Side-chain swaps in an antibody Fv against a bacterial protein

The target was a bacterial alpha-1,6-glucosidase domain-containing protein.

Target sequence: NANIKPAPADIAYARDTFRDLLAIRSSSTLFRLRTAEDIKQRLRFFNTGPSQVPTVIAAHIDGKGYAGARFKSITYLINVDKVAQRITVDEEKGRNYQLHPVHTRMTAGDKRVASEAKYDKTTGTYVIPARSAVVFVEN

Starting Fv, numbered sequentially along each chain: VH: QVQLKESGPGLVAPSQSLSITCTVSGFSLTDVAISWIRQPPGKGLEWLGVIWEKGVAVYNSAFLSRLSISKDNSKSQVFLKMNSLQTDDTAIYYCVRYYRNVFDVWGAGTTVTVSS VL: DVLMTQTPLSLPVSLGDQASISCRSSQSVQDDDGTNYLEWYLQKPGQSPQLLIYKGSNRFSGVPDRFSGSGSGTDFTLKINRVEAEDLGLYYCFQVLQKPPTFGGGTKLEIK

Structure prediction before any mutation:
């Protein structure tokens, strides 16, 4: 039934977005921490208390000294809301972050990330587009 | 037959704004992206920006402060606006189809001369 | 920005010769799945650029088989097996992986 069949552009968007997530995961061993101790030392979730924005997952992974990390640290955010979300994390002030290179390539599946995702170093504030996964990295 | 045709002002005075319209046929702007590329005389080609299928525009950082790309899907038109023109903005301006990660079809280009 | 360096800048040939044009990028233009986002174009005098090769080695529709592209990562070559008069003009390589997409400086293929 043509009325319920996804359009070719929607299929391509899902494919390309999934490819991008796989490429980001493979770009750094920080997405594949080997031991429970590595996880305890390096992974830190934010936006977890009673005042949390319930549609956003935000986490930092420390990469210092970790083989295959390629980045000093990363912060990733997943916004499942239908509107853009703003998350302020005091602990994230002062980071020297850029978007992961996969987000900024011409081949990126989610074209909004390069222009709409923001990080403000002075306030520790992230802006994340609706229904998106965004990764920031420090080289 | 896929075609792109640029229409622009020809001659523009310095400090003024440039507006160019790209009219497309043979495909829908909802299915492909359109990019703008220019070629200054005797120089190589420069990518200016792209407007994606869903209307998000992305620009070369060198032009970010003075460049705007928009479109009207129902009219099959893509628009380039560039502010604060100077003589080194003299170039042939092309709209180019970007489809499946390939710049596959170019317009014929429109020449813009910035001169007093 | 990714710098694209073409050599030679000028390539004089006789008709029927083999021609070879080199393109090197300052960063890899190969994606994680092995795809090379490198295009080759011919611009004849007074015309817009015409796509010859996409994704490193694929001939675009209607391009004669005397054109071939090879290479990967940062080093690419366009070969023209037997140059014809219609092949004369300005050749560009173009990386389309990284933003901004960037062009080489061009190679002029001309008669000796």
């Amino acid at each position: 039934n043509a009325n319920i069949k996804p359009a070719p552009a929607d299929i391509a968007y899902a494919r390309d977005t999934f490819r991008d997530l796989l490429a980001i995961r493979s770009s750094s061993t920080l997405f594949r921490l080997r031991t429970a101790e590595d996880i305890k030392q390096r992974l830190r979730f934010f936006n977890t208390g009673p005042s949390q924005v319930p549609t956003v997952i935000a986490a930092h992974i420390d990469g210092k000294g970790y083989a295959g990390a390629r980045f000093k640290s990363i912060t990733y955010l997943i916004n499942v809301d239908k509107v853009a979300q703003r998350i302020t994390v005091d602990e994230e002030k002062g980071r020297n972050y850029q978007l992961h290179p996969v987000h900024t390539r011409m081949t990126a599946g989610d074209k909004r990330v390069a222009s709409e995702a923001k990080y403000d170093k002075t306030t520790g504030t992230y802006v994340i587009p609706a229904r998106s996964a965004v990764v920031f990295v420090e080289n | 037959q896929v075609q792109l045709k640029e229409s622009g002002p020809g001659l523009v005075a310095p400090s003024q704004s440039l507006s160019i319209t790209c009219t497309v046929s043979g495909f829908s702007l909802t299915d492909v992206a359109i990019s703008w590329i220019r070629q200054p005389p005797g120089k190589g080609l420069e990518w200016l920006g792209v407007i994606w299928e869903k209307g998000v525009a992305v620009y070369n950082s060198a032009f970010l402060s003075r460049l705007s790309i928009s479109k009207d899907n129902s009219k099959s038109q893509v628009f380039l606006k560039m502010n604060s023109l100077q003589t080194d903005d003299t170039a042939i301006y092309y709209c180019v189809r970007y489809y499946r990660n390939v710049f596959d079809v170019w317009g014929a280009g429109t020449t813009v001369t910035v001169s007093s | 920005d990714v710098l694209m360096t073409q050599t030679p800048l000028s390539l004089p040939v006789s008709l029927g010769d083999q021609a070879s044009i080199s393109c090197r990028s300052s960063q890899s233009v190969q994606d994680d799945d092995g795809t090379n986002y490198l295009e080759w174009y011919l611009q004849k005098p007074g015309q817009s650029p015409q796509l010859l090769i996409y994704k490193g080695s694929n001939r675009f529709s209607g391009v004669p088989d005397r054109f071939s592209g090879s290479g990967s990562g940062t080093d690419f070559t366009l070969k023209i097996n037997r140059v014809e008069a219609e092949d004369l003009g300005l050749y560009y390589c173009f990386q389309v992986l990284q933003k901004p997409p960037t062009f080489g400086g061009g190679t002029k293929l001309e008669i000796k």

All structures and binding outcomes were computed, not measured.

1. The first mutant had leucine in place of heavy-chain Tyr98 (CDR-H3) and arginine in place of light-chain Pro101 (CDR-L3). Both original residues rested against target Met106. As far as predicted binding went, the pair was severely detrimental, and the starting design remained the baseline. No reliable bound arrangement emerged. Disruption around Met106 was a plausible cause, but neither swap could be blamed alone.

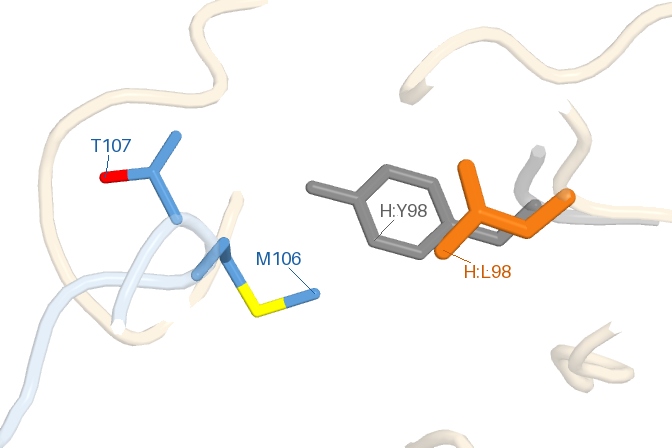
Leucine in place of heavy-chain Tyr98, overlaid on the earlier pose near target Met106 and Thr107, with the old side chain gray, the new one orange and the target blue. Here and below, any dashes link polar atoms that lie close in one sampled model; the text goes by what most predictions agree on, which may be fewer bonds.

2. This mutant carried isoleucine in place of heavy-chain Val56 (CDR-H2) and arginine in place of heavy-chain Asn101 (CDR-H3). The valine had grazed target Lys111, Ser115 and Glu116, while the asparagine lay against target Thr107. The modelled interface bound better, and the mutant became the baseline. Ile56 packed against target Lys111 and Arg112. Arg101 kept the Thr107 contact, hydrogen-bonded to that residue's backbone and formed a salt bridge with target Asp16, despite approaching the positive target Arg19. Fuller packing, charge pairing or both could have helped.

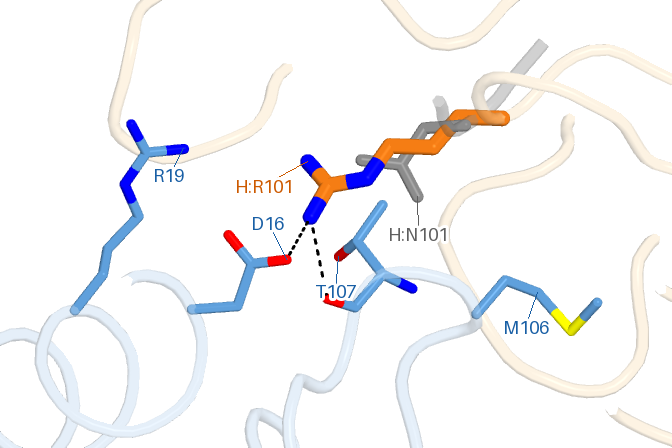
Arginine in place of heavy-chain Asn101, with target Asp16, Arg19, Met106 and Thr107.

3. Phenylalanine was tried in place of light-chain Tyr37 (CDR-L1), which leaned on target Thr107. After this swap, predicted affinity held, and the baseline kept its tyrosine. The ring still met Thr107, suggesting that the hydroxyl mattered little. A salt bridge between light-chain Asp31 and target Arg105 disappeared without evident cost.

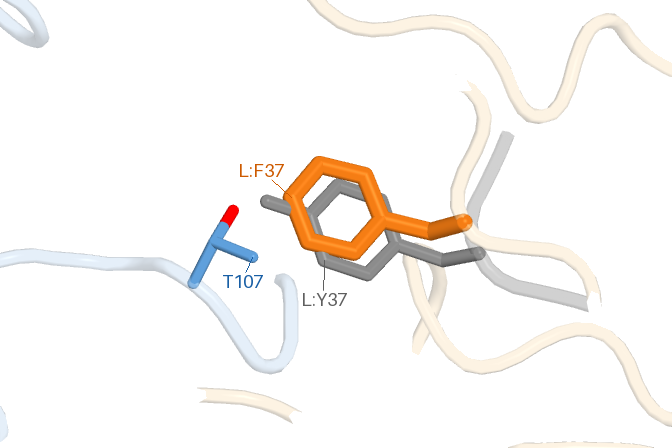
Phenylalanine in place of light-chain Tyr37, beside target Thr107.

4. The next swap put arginine in place of light-chain Lys99 (CDR-L3), which only brushed target Thr104. The mutant's computed affinity probably stayed level with the baseline, and the swap was not kept. Arginine made fuller contact with Thr104, but exchanging one long, positive side chain for another apparently offered little.

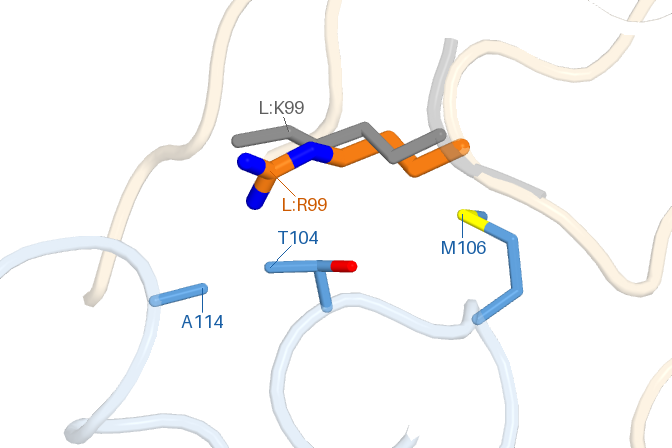
Arginine in place of light-chain Lys99, with target Thr104, Met106 and Ala114.

5. Glycine was introduced in place of heavy-chain Arg101, which paired with target Asp16, engaged target Thr107 and lay near target Arg19. For predicted binding, the swap was detrimental, so arginine stayed. Glycine made no lasting target contact, and a salt bridge from light-chain Asp33 to Arg19 also vanished. This single swap suggested that the arginine's reach and charge were worth any nearby repulsion, although glycine might also have loosened the loop.

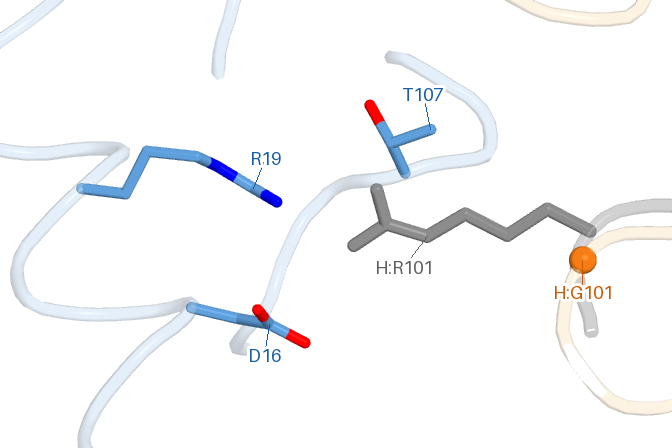
Glycine in place of heavy-chain Arg101, with target Asp16, Arg19 and Thr107.

6. This mutant combined tryptophan in place of heavy-chain Tyr98 with tyrosine in place of light-chain Pro101, both at positions touching target Met106. Its interface was predicted to bind far worse, and the baseline stood. The complex could not be modelled with confidence. Larger rings might have crowded the methionine, or the loss of proline might have reshaped CDR-L3, but the effects could not be separated.

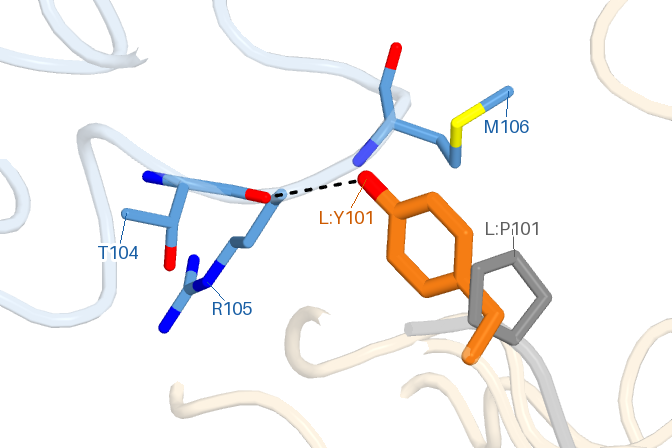
Tyrosine in place of light-chain Pro101, with target Thr104, Arg105 and Met106.

7. Glutamate went in place of light-chain Asp32 (CDR-L1), then salt-bridged to target Arg105. As a result, predicted affinity increased, and the mutant became the baseline. Glu32 preserved the bridge and also packed against target Ala23, although light-chain Asp31 lost its own bridge to Arg105. The extra methylene probably let one acidic residue serve both contacts.

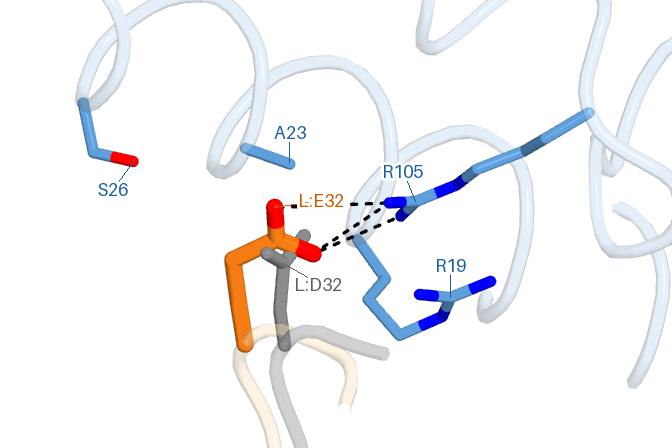
Glutamate in place of light-chain Asp32, with target Arg19, Ala23, Ser26 and Arg105.

8. Valine was tried in place of heavy-chain Tyr98, a neighbor of target Met106. The mutant's predicted affinity probably matched that of the baseline, which retained tyrosine. Valine made no persistent target contact, so the tyrosine's packing appeared dispensable. This shifted suspicion for the first and sixth mutants toward the loss of light-chain Pro101, without proving it responsible.

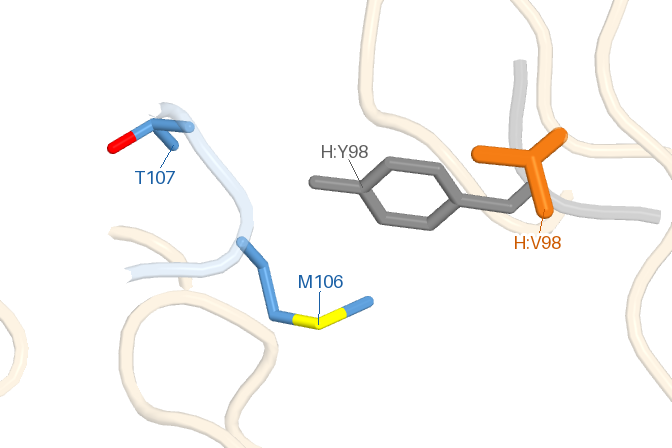
Valine in place of heavy-chain Tyr98, with target Met106 and Thr107.

9. This mutant had phenylalanine in place of light-chain Leu97 (CDR-L3), which touched target Arg105 and Thr107 and shared a backbone hydrogen bond with target Met106. As far as modelled binding went, the swap was neutral, and it was not carried forward. Phenylalanine kept the Arg105 contact and the hydrogen bond but not the Thr107 contact, while heavy-chain Arg101 came near the like-charged target Arg15. The position probably contributed largely through its backbone.

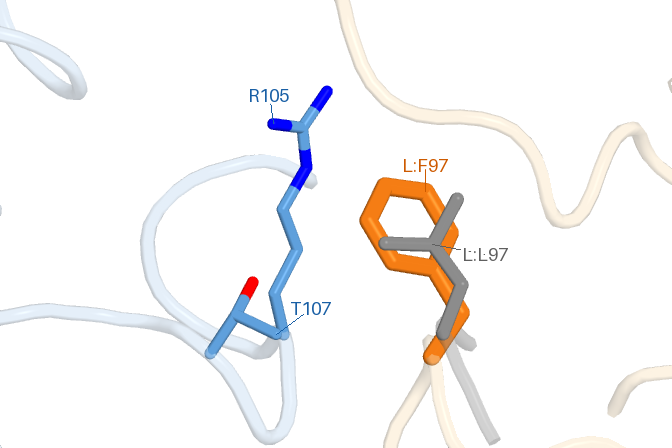
Phenylalanine in place of light-chain Leu97, with target Arg105 and Thr107.

10. Isoleucine was introduced in place of light-chain Lys99, which in this baseline rested on target Met106. The mutant's interface was predicted to bind better, making it the new baseline. Ile99 packed against target Thr104, Arg105 and Met106 and formed a backbone-to-backbone hydrogen bond with Thr104. Light-chain Gln98 gained packing and a hydrogen bond to the backbone of target Pro101, and heavy-chain Val58 reached target Ala114. In exchange, heavy-chain Trp47 left Met106, and Thr107 lost its hydrogen bond from heavy-chain Arg101 and its contact with light-chain Leu97. A compact, branched hydrophobic residue seemingly seated CDR-L3 better than lysine or arginine had.

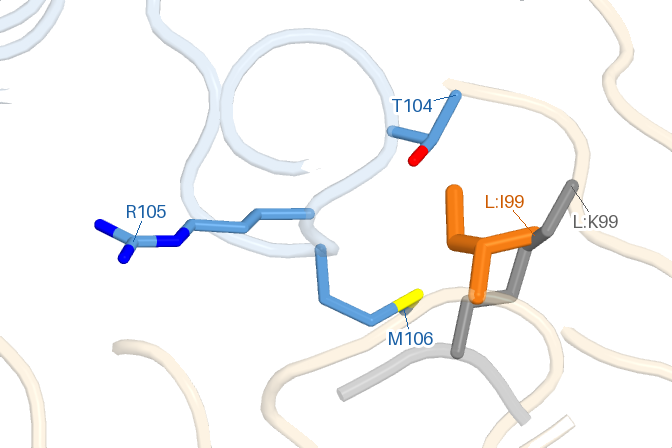
Isoleucine in place of light-chain Lys99, with target Thr104, Arg105 and Met106.

11. Proline went in place of light-chain Ile99, which lay along target Thr104, Arg105 and Met106 and bonded to the Thr104 backbone. As a result, computed affinity decreased sharply, and isoleucine was retained. Proline still touched Thr104 and Arg105 but lost the Met106 contact and the backbone bond. Light-chain Gln98 also lost its hold on target Pro101 and its bond to the Thr104 backbone. Proline lacks an amide hydrogen and restricts backbone geometry, which probably unraveled this network.

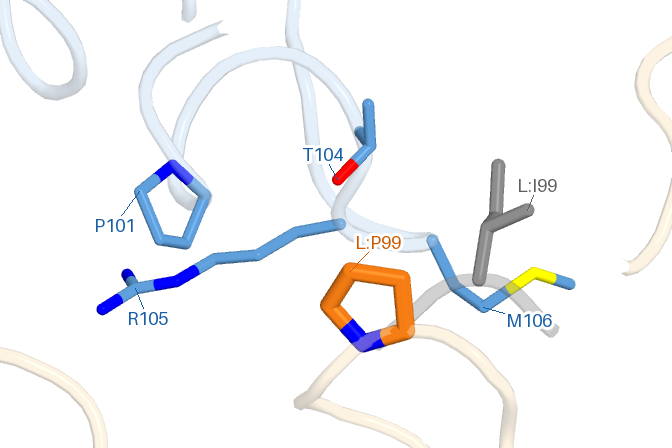
Proline in place of light-chain Ile99, with target Pro101, Thr104, Arg105 and Met106.

12. This mutant paired phenylalanine in place of heavy-chain Trp52 (CDR-H2) with glutamate in place of light-chain Asp33 (CDR-L1). The tryptophan had contacted target Met106 and Lys111, while the aspartate scarcely reached target Arg19. Expected affinity probably stayed level with the baseline, and neither swap was kept. Phe52 preserved both contacts, and Glu33 packed against Arg19 and formed a salt bridge with it. The smaller ring seemed sufficient and the bridge of little value, although opposing effects could have cancelled.

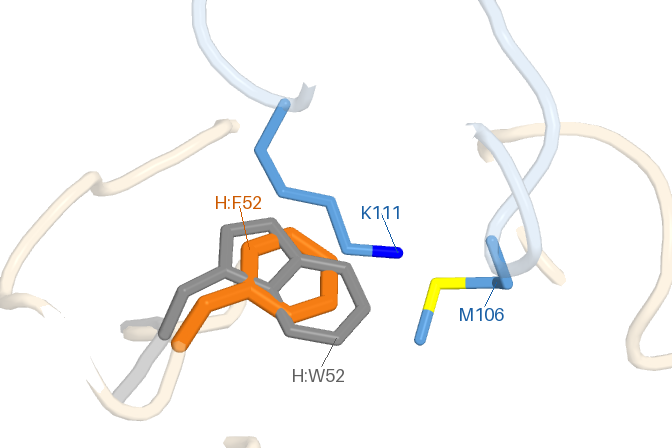
Phenylalanine in place of heavy-chain Trp52, with target Met106 and Lys111.

13. Lysine in place of light-chain Asp33 was combined with phenylalanine in place of light-chain Leu97. The aspartate had skimmed target Arg19, and the leucine had touched target Arg105 and bonded through its backbone to target Met106. For predicted binding, the pair was neutral, leaving the baseline unchanged. Lys33 found no stable partner, Phe97 kept both interactions, and light-chain Glu32 lost contact with target Ala23. The charge reversal was perhaps tolerated because that position lay at the interface's edge.

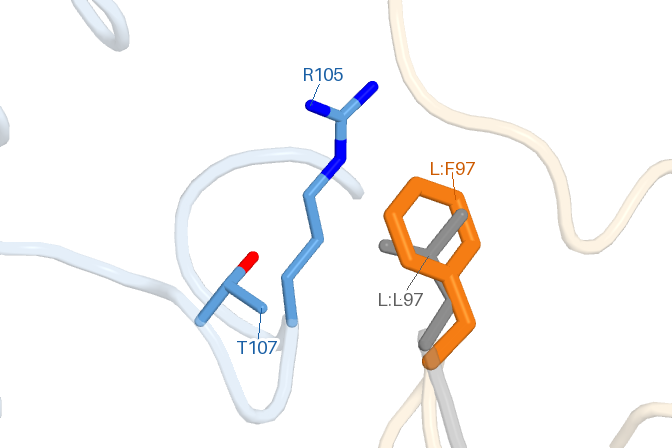
Phenylalanine in place of light-chain Leu97, near target Arg105 and Thr107.

14. This mutant carried histidine in place of heavy-chain Tyr98, which packed against target Met106, and glutamine in place of light-chain Asp33, which grazed target Arg19. The modelled interface bound about as well as before, and neither swap was adopted. His98 only brushed Met106, while Gln33 settled against Arg19. The result fitted the earlier signs that both positions were tolerant.

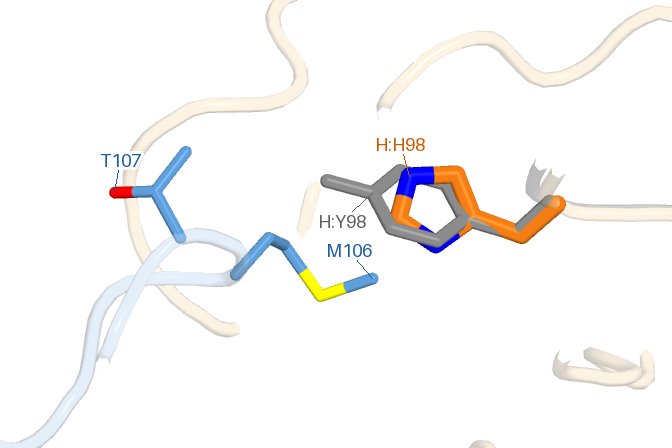
Histidine in place of heavy-chain Tyr98, with target Met106 and Thr107.

The best design was the tenth mutant, which carried heavy-chain Ile56 and Arg101 with light-chain Glu32 and Ile99. Its interface was modelled with confidence, and it was predicted to bind far better than the starting Fv.

Final sequence: VH: QVQLKESGPGLVAPSQSLSITCTVSGFSLTDVAISWIRQPPGKGLEWLGVIWEKGIAVYNSAFLSRLSISKDNSKSQVFLKMNSLQTDDTAIYYCVRYYRRVFDVWGAGTTVTVSS VL: DVLMTQTPLSLPVSLGDQASISCRSSQSVQDEDGTNYLEWYLQKPGQSPQLLIYKGSNRFSGVPDRFSGSGSGTDFTLKINRVEAEDLGLYYCFQVLQIPPTFGGGTKLEIK

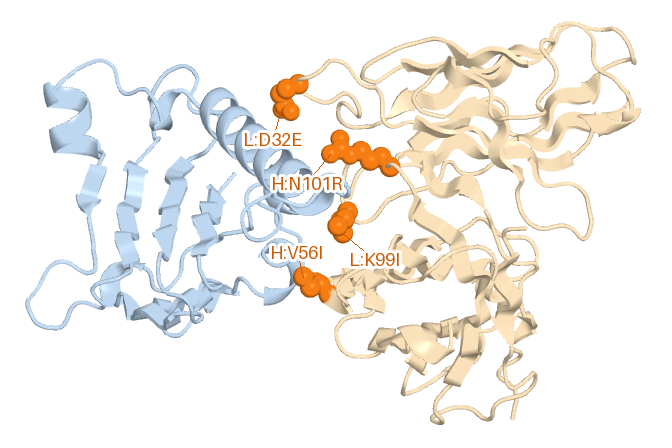
The whole final complex, with the target pale blue, the binder pale orange and side chains that differ from the start shown as orange spheres.

Overall, the predictions favored a binder that gripped the target loop from Thr104 to Thr107. Target Met106 was surrounded by heavy-chain Trp52, Tyr98 and Phe103 and light-chain Ile99 and Pro101, while light-chain Leu97, Gln98 and Ile99 hydrogen-bonded to the target backbone. The preferred side chains were a branched hydrophobic one at light-chain position 99, a long acidic one at light-chain position 32 for target Arg105, and arginine at heavy-chain position 101 for target Asp16. Heavy-chain Ile56 added packing against target Lys111 and Arg112, though its contribution was never isolated. Several swaps at heavy-chain positions 52 and 98 and light-chain positions 33, 37 and 97 were tolerated without gain. The predictions argued against proline at light-chain position 99, glycine at heavy-chain position 101, and replacing light-chain Pro101 together with heavy-chain Tyr98.